Molecular recognition of a bacterial Bro-N domain-containing protein by a minibinder

The target is a Bro-N domain-containing protein from bacteria, possibly a single domain of it.

Target sequence: MNNHIQLFENQQIRSVWDNEQEEWFFSIIDIVAVLTESADPKQYIKKMRSRDNELNLKWGTICTPVEMIAQDGKKRKIQAATMQGIFRIIQSIPSPKAEPFKMWWCSGW

The site spans several helices and strands and their adjoining loops, mixing aromatic and aliphatic side chains with polar ones. The binder, 63 residues long, faces it with two helices.

Starting binder: SFLKRLRRRLKRQLRYYERELRRAEAAGSKEARKEAKDLKLLIKIVRFFIMEVEMQIEALEAQ

Predicted structure:
Amino acid sequence: MNNHIQLFENQQIRSVWDNEQEEWFFSIIDIVAVLTESADPKQYIKKMRSRDNELNLKWGTICTPVEMIAQDGKKRKIQAATMQGIFRIIQSIPSPKAEPFKMWWCSGW
Amino acid sequence: SFLKRLRRRLKRQLRYYERELRRAEAAGSKEARKEAKDLKLLIKIVRFFIMEVEMQIEALEAQ
């Protein structure tokens, strides 16, 4: 696995390419921090899981610990997900305008 | 071709959300400002997926 930093709108998202599965895994805390602009993305995730029982029950399936470089510079296991897993997490964001996108996604992926 | 269809759908969704955001910002009501905040989040989400899909298309075409 090779660690990478992907840039999205000048913000860093840690990612790893998994050669066996041929998929990118993305740091979930970086994704939530970048997309929601939350000052406390861990707390944001905790609130999402408390609101969405299905997300909470499936958390271990959606997320996989992946070795990445932590903010202190040490290698640590960080919770990560593929694009499909990230899409499921994002479905928990409460927005009425997301519903047509959610329905389309379920039909196409 | 699946990734290219996904890219087209995501770009269509992005244009829709961008139009809705402009409408909400022009309205300026308290309700419209809340809608604009939600739309900004959705736009970021869609832009992220577009970036990833485009990278995967590029990687496949380079093989």

None of these binders has been made or assayed, so every structure and effect on binding is a prediction. Each step is compared with the baseline, the best design up to that point.

1. Phe48Ile with Met51Tyr scores below the starting design. In the binder's second helix, Phe48 lies against target Phe8, Ile13, Phe26, Ile31 and Ile86, and Met51 also meets Phe8. The variant cannot be placed reliably, so either the branched isoleucine or the bulky tyrosine may be the poor fit.

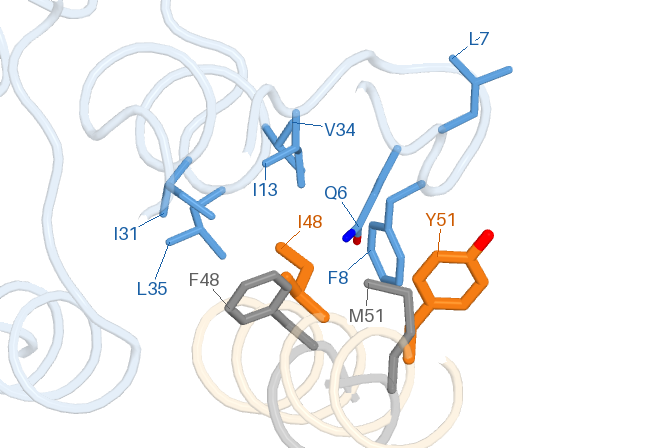
Phe48Ile and Met51Tyr near target Phe8, Ile13 and Ile31, with old side chains gray, new ones orange and target residues blue. In every panel, a dashed line is a polar contact in that particular model; only those that persist from model to model count as bonds in the text.

2. Leu41Phe and Gln56Thr together score far above the baseline and replace it. Binder Phe41 keeps the leucine's contacts with target Leu35 and Ile93, trading Thr36 for Ser95. Thr56 rests on target Trp17, whereas the glutamine only grazed Met83. Binder Asp38 gains hydrogen bonds to Ser95 and the Lys97 backbone, although Tyr17 and Glu20 lose polar links to Lys97. Better coverage of nonpolar surface may explain the gain.

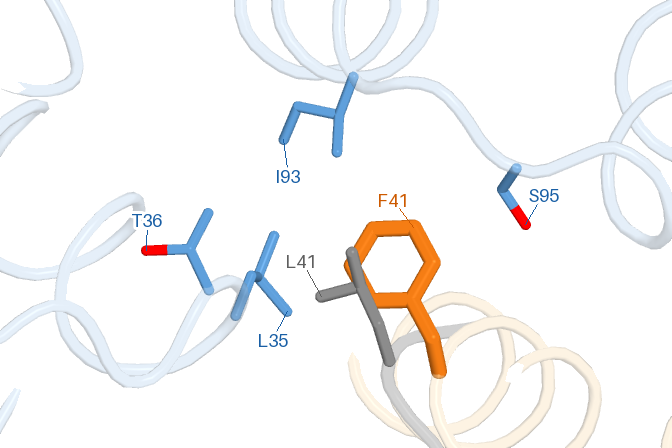
Leu41Phe beside target Leu35, Thr36, Ile93 and Ser95.

3. With Arg9Gln and Phe49Ser, the design scores far below the baseline. Arg9, in the binder's first helix, lies along target Trp104 and Trp109, while Phe49 sits among Met83, Ile86, Phe87, Ile90, Phe101 and Trp105. No dependable binding mode emerges, plausibly because a small polar serine leaves that hydrophobic cluster uncovered.

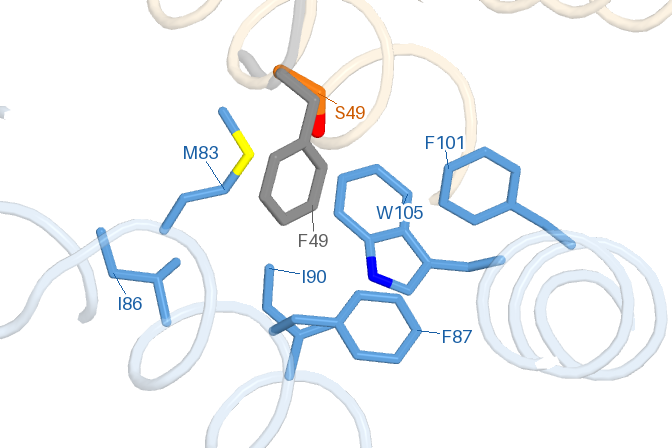
Phe49Ser, laid onto the earlier pose, near target Met83, Phe87, Ile90 and Trp105.

4. Leu10Phe plus Phe48Met scores far below the baseline. Binder Leu10 fits against target Phe101 and Trp104, where a ring could be crowded, and methionine replaces the rigid Phe48 with a flexible chain. The variant's position is uncertain, and the two effects cannot be separated.

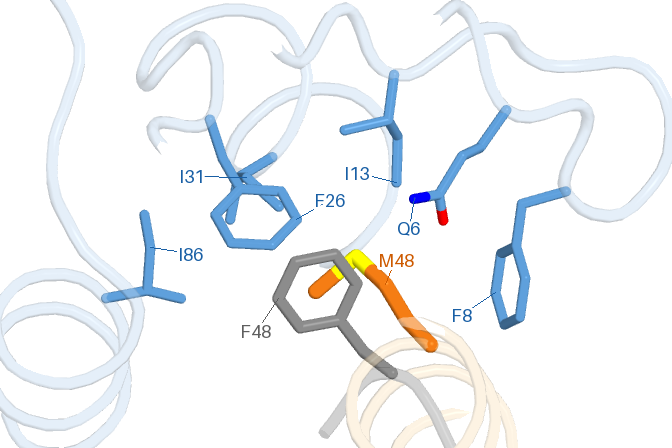
Phe48Met near target Phe8, Ile13, Phe26 and Ile31.

5. The pair Phe49Arg and Glu52Asp scores far below the baseline. Arginine would bring a charge into the target's hydrophobic cluster. Binder Glu52 touches target Phe26 and hydrogen-bonds to the Met83 backbone, which a shorter aspartate might not reach. Both explanations are inferences, since the complex is poorly defined.

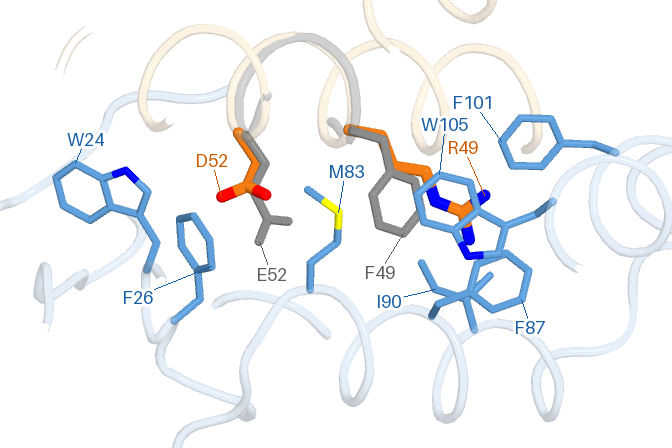
Phe49Arg and Glu52Asp, laid onto the earlier pose, near target Phe26, Met83 and Phe87.

6. Asp38Glu with Thr56Gln scores far below the baseline. Yet binder Glu38 keeps the hydrogen bonds to target Ser95 and Lys97, and Gln56 retains Trp17 while adding a bond to the Glu22 backbone. The losses lie elsewhere: binder Leu6 leaves Trp109, Leu10 leaves Trp104 and Phe41 leaves Ser95. The longer side chains may shift the binder, though the contacts hardly explain so large a fall.

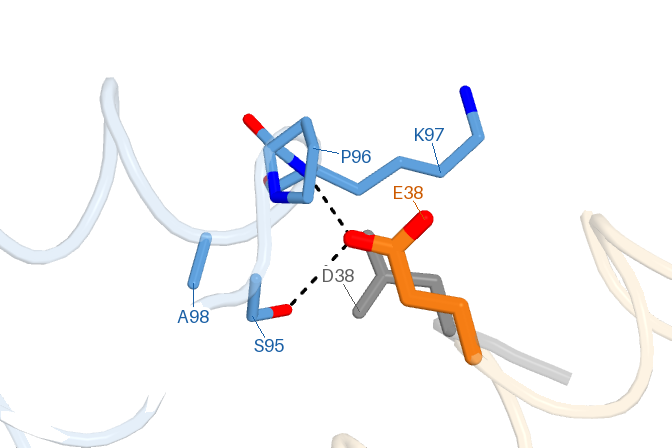
Asp38Glu beside target Ser95, Pro96, Lys97 and Ala98.

7. Combining Leu39Gly and Phe41Tyr gives a design that scores far below the baseline. Glycine removes the side chain resting on target Lys97 and tends to destabilize helices, while tyrosine brings a hydroxyl toward nonpolar Leu35 and Ile93. Either could explain why the model finds no convincing arrangement.

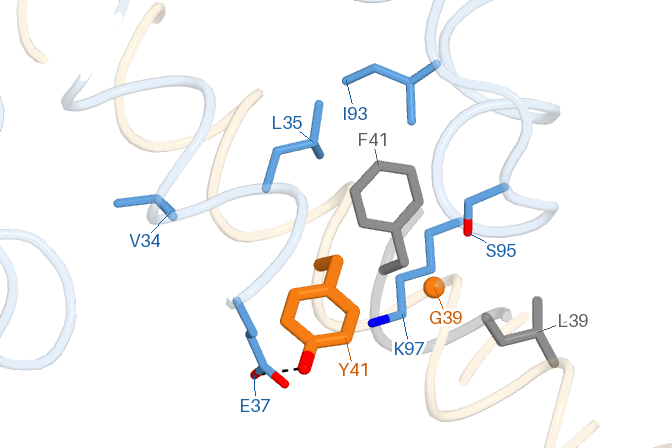
Phe41Tyr and Leu39Gly near target Leu35, Ile93, Ser95 and Lys97.

8. Glu35Asp with Ile45Val scores above the baseline, and both changes are carried forward. Binder Asp35 preserves the salt bridge to target Lys97, and Val45 keeps Ile90 while adding target Leu35. Binder Tyr17 regains its hydrogen bond to the Lys97 backbone, though a few other contacts lapse. The shorter side chains may let the second helix seat more comfortably.

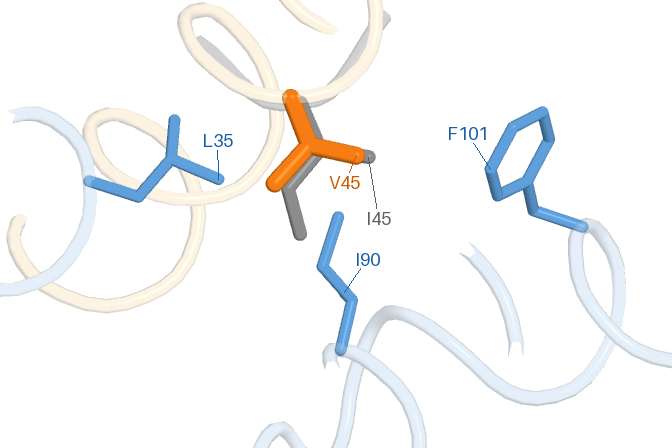
Ile45Val among target Leu35, Ile90 and Phe101.

9. Leu6Trp and Gln13Leu score about level with the baseline, which stays. Binder Trp6 keeps target Trp104 and exchanges Trp109 for Met83, Trp105 and Gly108, while Leu13 adds Pro100 to its Phe101 contact. However, binder Arg9 loses Trp104 and Leu10 loses Phe101, so the gains and losses may cancel.

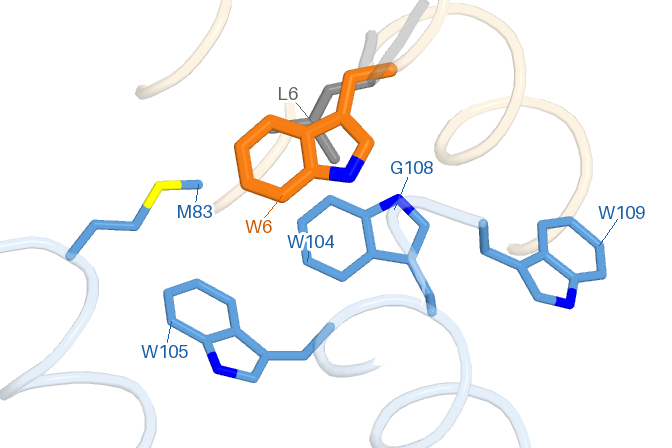
Leu6Trp near target Met83, Trp104, Trp105 and Trp109.

10. Asp38Ile paired with Thr56Tyr scores far below the baseline. An isoleucine side chain cannot make the hydrogen bonds of binder Asp38 with target Ser95 and Lys97, and tyrosine needs much more room than threonine beside Trp17. Without a trustworthy placement, the cause remains open.

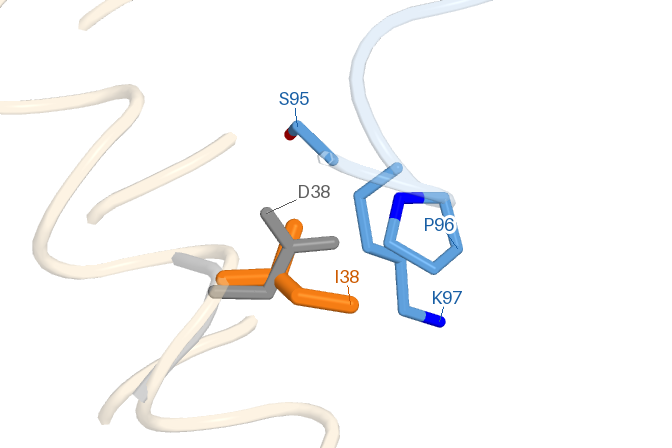
Asp38Ile, laid onto the earlier pose, beside target Ser95, Pro96 and Lys97.

11. With Phe2Leu and Phe41Leu, the design scores far below the baseline. Binder Leu2 has no lasting contact where the phenylalanine met target Trp109, and Leu41 only brushes Leu35 and Ile93. Binder Asp38 also loses both hydrogen bonds. This agrees with step 2 in suggesting that a ring at 41 supports the neighboring polar contacts, although the loss at position 2 may contribute.

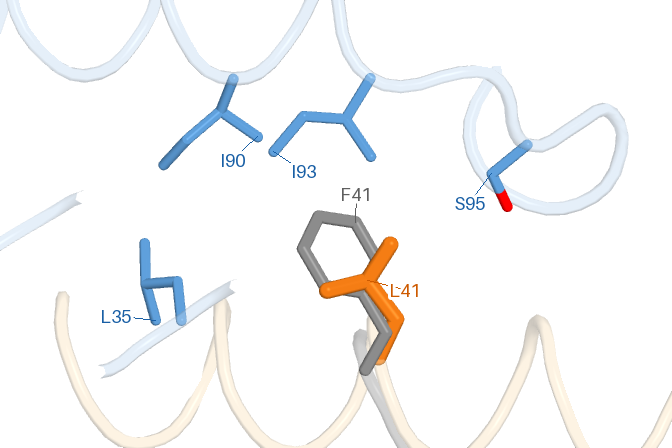
Phe41Leu near target Leu35, Ile90, Ile93 and Ser95.

12. Leu10Ile plus Phe49Tyr scores much the same as the baseline and is not kept. Binder Ile10 slips away from target Phe101 and Trp104, and Tyr49 holds only Met83 and Phe87 of the cluster. New contacts from binder Leu42, Lys44 and Phe48 may compensate.

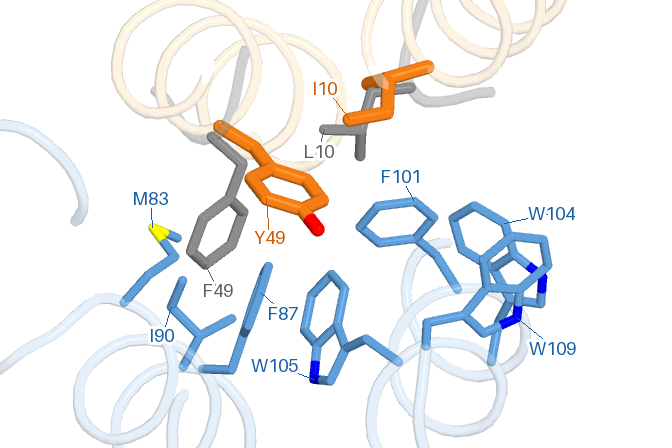
Phe49Tyr and Leu10Ile near target Met83, Phe87, Phe101 and Trp104.

13. Gln13Lys and Phe48Leu score above the baseline and take its place. Binder Lys13 reaches target Trp104 as well as Phe101, its long chain suited to lying along rings. Leu48 keeps Phe8 and Ile31 and gains Leu35, giving up Ile13, Phe26 and Ile86. Binder Leu6 and Leu10 now meet Trp105, though Leu6 leaves Trp104. Position 48 therefore need not be aromatic, but neither change can be credited alone.

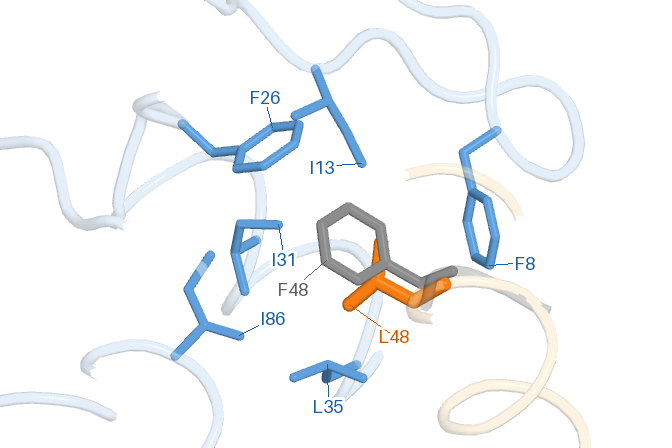
Phe48Leu among target Phe8, Ile13, Phe26, Ile31 and Leu35.

14. Leu10Tyr with Leu48Tyr scores far below the baseline, and the resulting complex is indeterminate. Binder Leu10 nestles among target Phe101, Trp104 and Trp105, and Leu48 among Phe8, Ile31 and Leu35. Both pockets may resist a hydroxyl-bearing ring, and step 4 likewise hints that position 10 has little room.

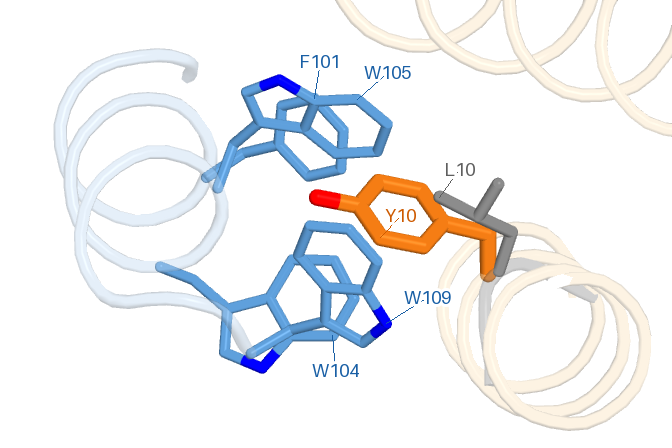
Leu10Tyr, laid onto the earlier pose, near target Phe101, Trp104 and Trp105.

15. Tyr17Met and Asp38Arg together score far below the baseline. Methionine removes the binder ring that meets target Phe101. Arginine replaces a short hydrogen-bond acceptor with a long positive side chain next to target Lys97. Repulsion is plausible, but the variant's placement is too doubtful to show it.

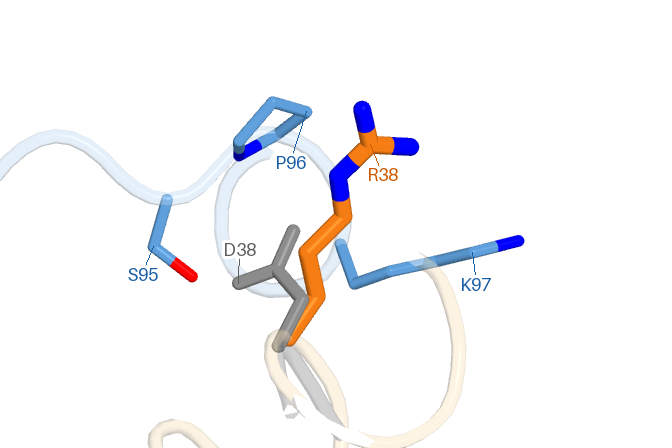
Asp38Arg, laid onto the earlier pose, beside target Ser95, Pro96 and Lys97.

16. Met55Ile with Leu60Lys scores on a par with the baseline, which is retained. Binder Ile55 keeps the contacts with target Gln6, Trp24 and Phe26 and the backbone hydrogen bond to Trp24. Lys60 stays on Trp17 and forms a salt bridge with Glu22. At the interface's edge, water may offset much of that bridge's value.

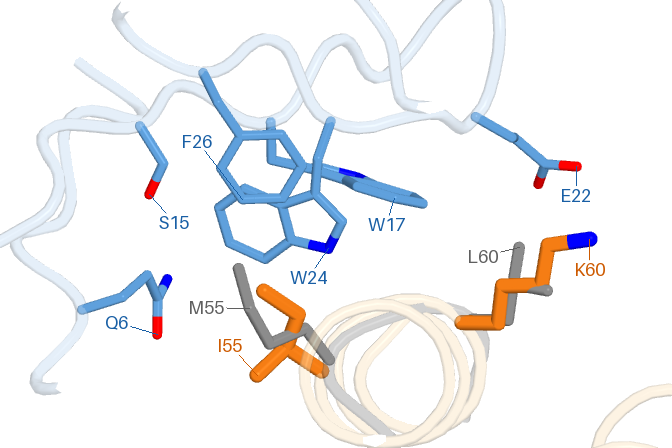
Met55Ile and Leu60Lys near target Trp17, Glu22, Trp24 and Phe26.

17. Lys44Ser with Phe49Tyr scores far below the baseline and yields no credible complex. Binder Lys44 lies across target Phe8, Glu9, Val34 and Leu35, hydrogen-bonding to the Val34 backbone and forming a salt bridge with Glu37. Serine lacks both its reach and its charge. Because Tyr49 was tolerated in step 12, losing the lysine is the likelier cause, although the baseline has since changed.

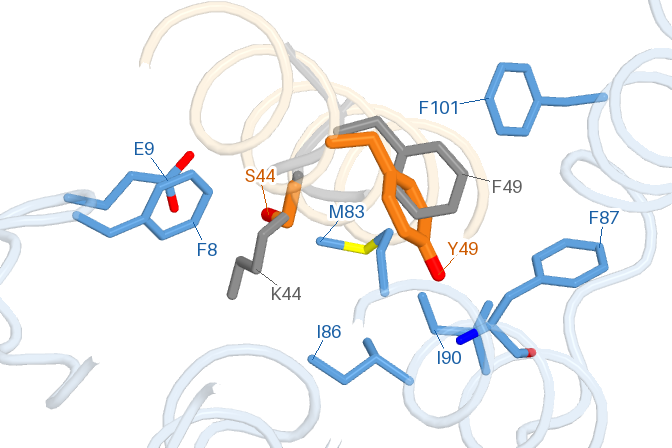
Phe49Tyr and Lys44Ser, laid onto the earlier pose, near target Phe8, Glu9, Met83 and Phe87.

The best design comes from step 13 and carries Gln13Lys, Glu35Asp, Leu41Phe, Ile45Val, Phe48Leu and Gln56Thr. It scores far above the start, with a confidently predicted interface.

Final binder: SFLKRLRRRLKRKLRYYERELRRAEAAGSKEARKDAKDLKFLIKVVRLFIMEVEMTIEALEAQ

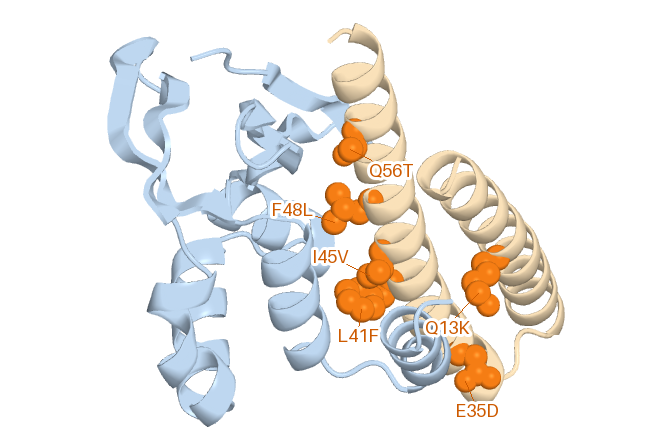
The final complex, with the target pale blue, the binder pale orange and side chains that differ from the start as orange spheres.

Because changes came in pairs, single-position preferences remain inferences. The predictions favor a hydrophobic face on the binder's second helix: Phe41 against target Leu35 and Ile93, a compact Val45 on Ile90, Leu48 between Phe8 and Ile31, and an aromatic residue at 49 in the cluster around Phe87. On the first helix, Phe2, Leu6, Leu10 and Lys13 cover target Phe101, Trp104, Trp105 and Trp109.

Around this core, they favor binder Asp38 bonding to target Ser95 and Lys97, Asp35 pairing with Lys97, Lys44 reaching Val34 and Glu37, and a small Thr56 against Trp17. They disfavor designs with serine or arginine at 49, rings at 10, tyrosine at 41 or 48, glycine at 39, a shortened 44, or longer or nonpolar replacements for Asp38. Extra bulk at 6 and an added salt bridge at 60 come with no predicted gain.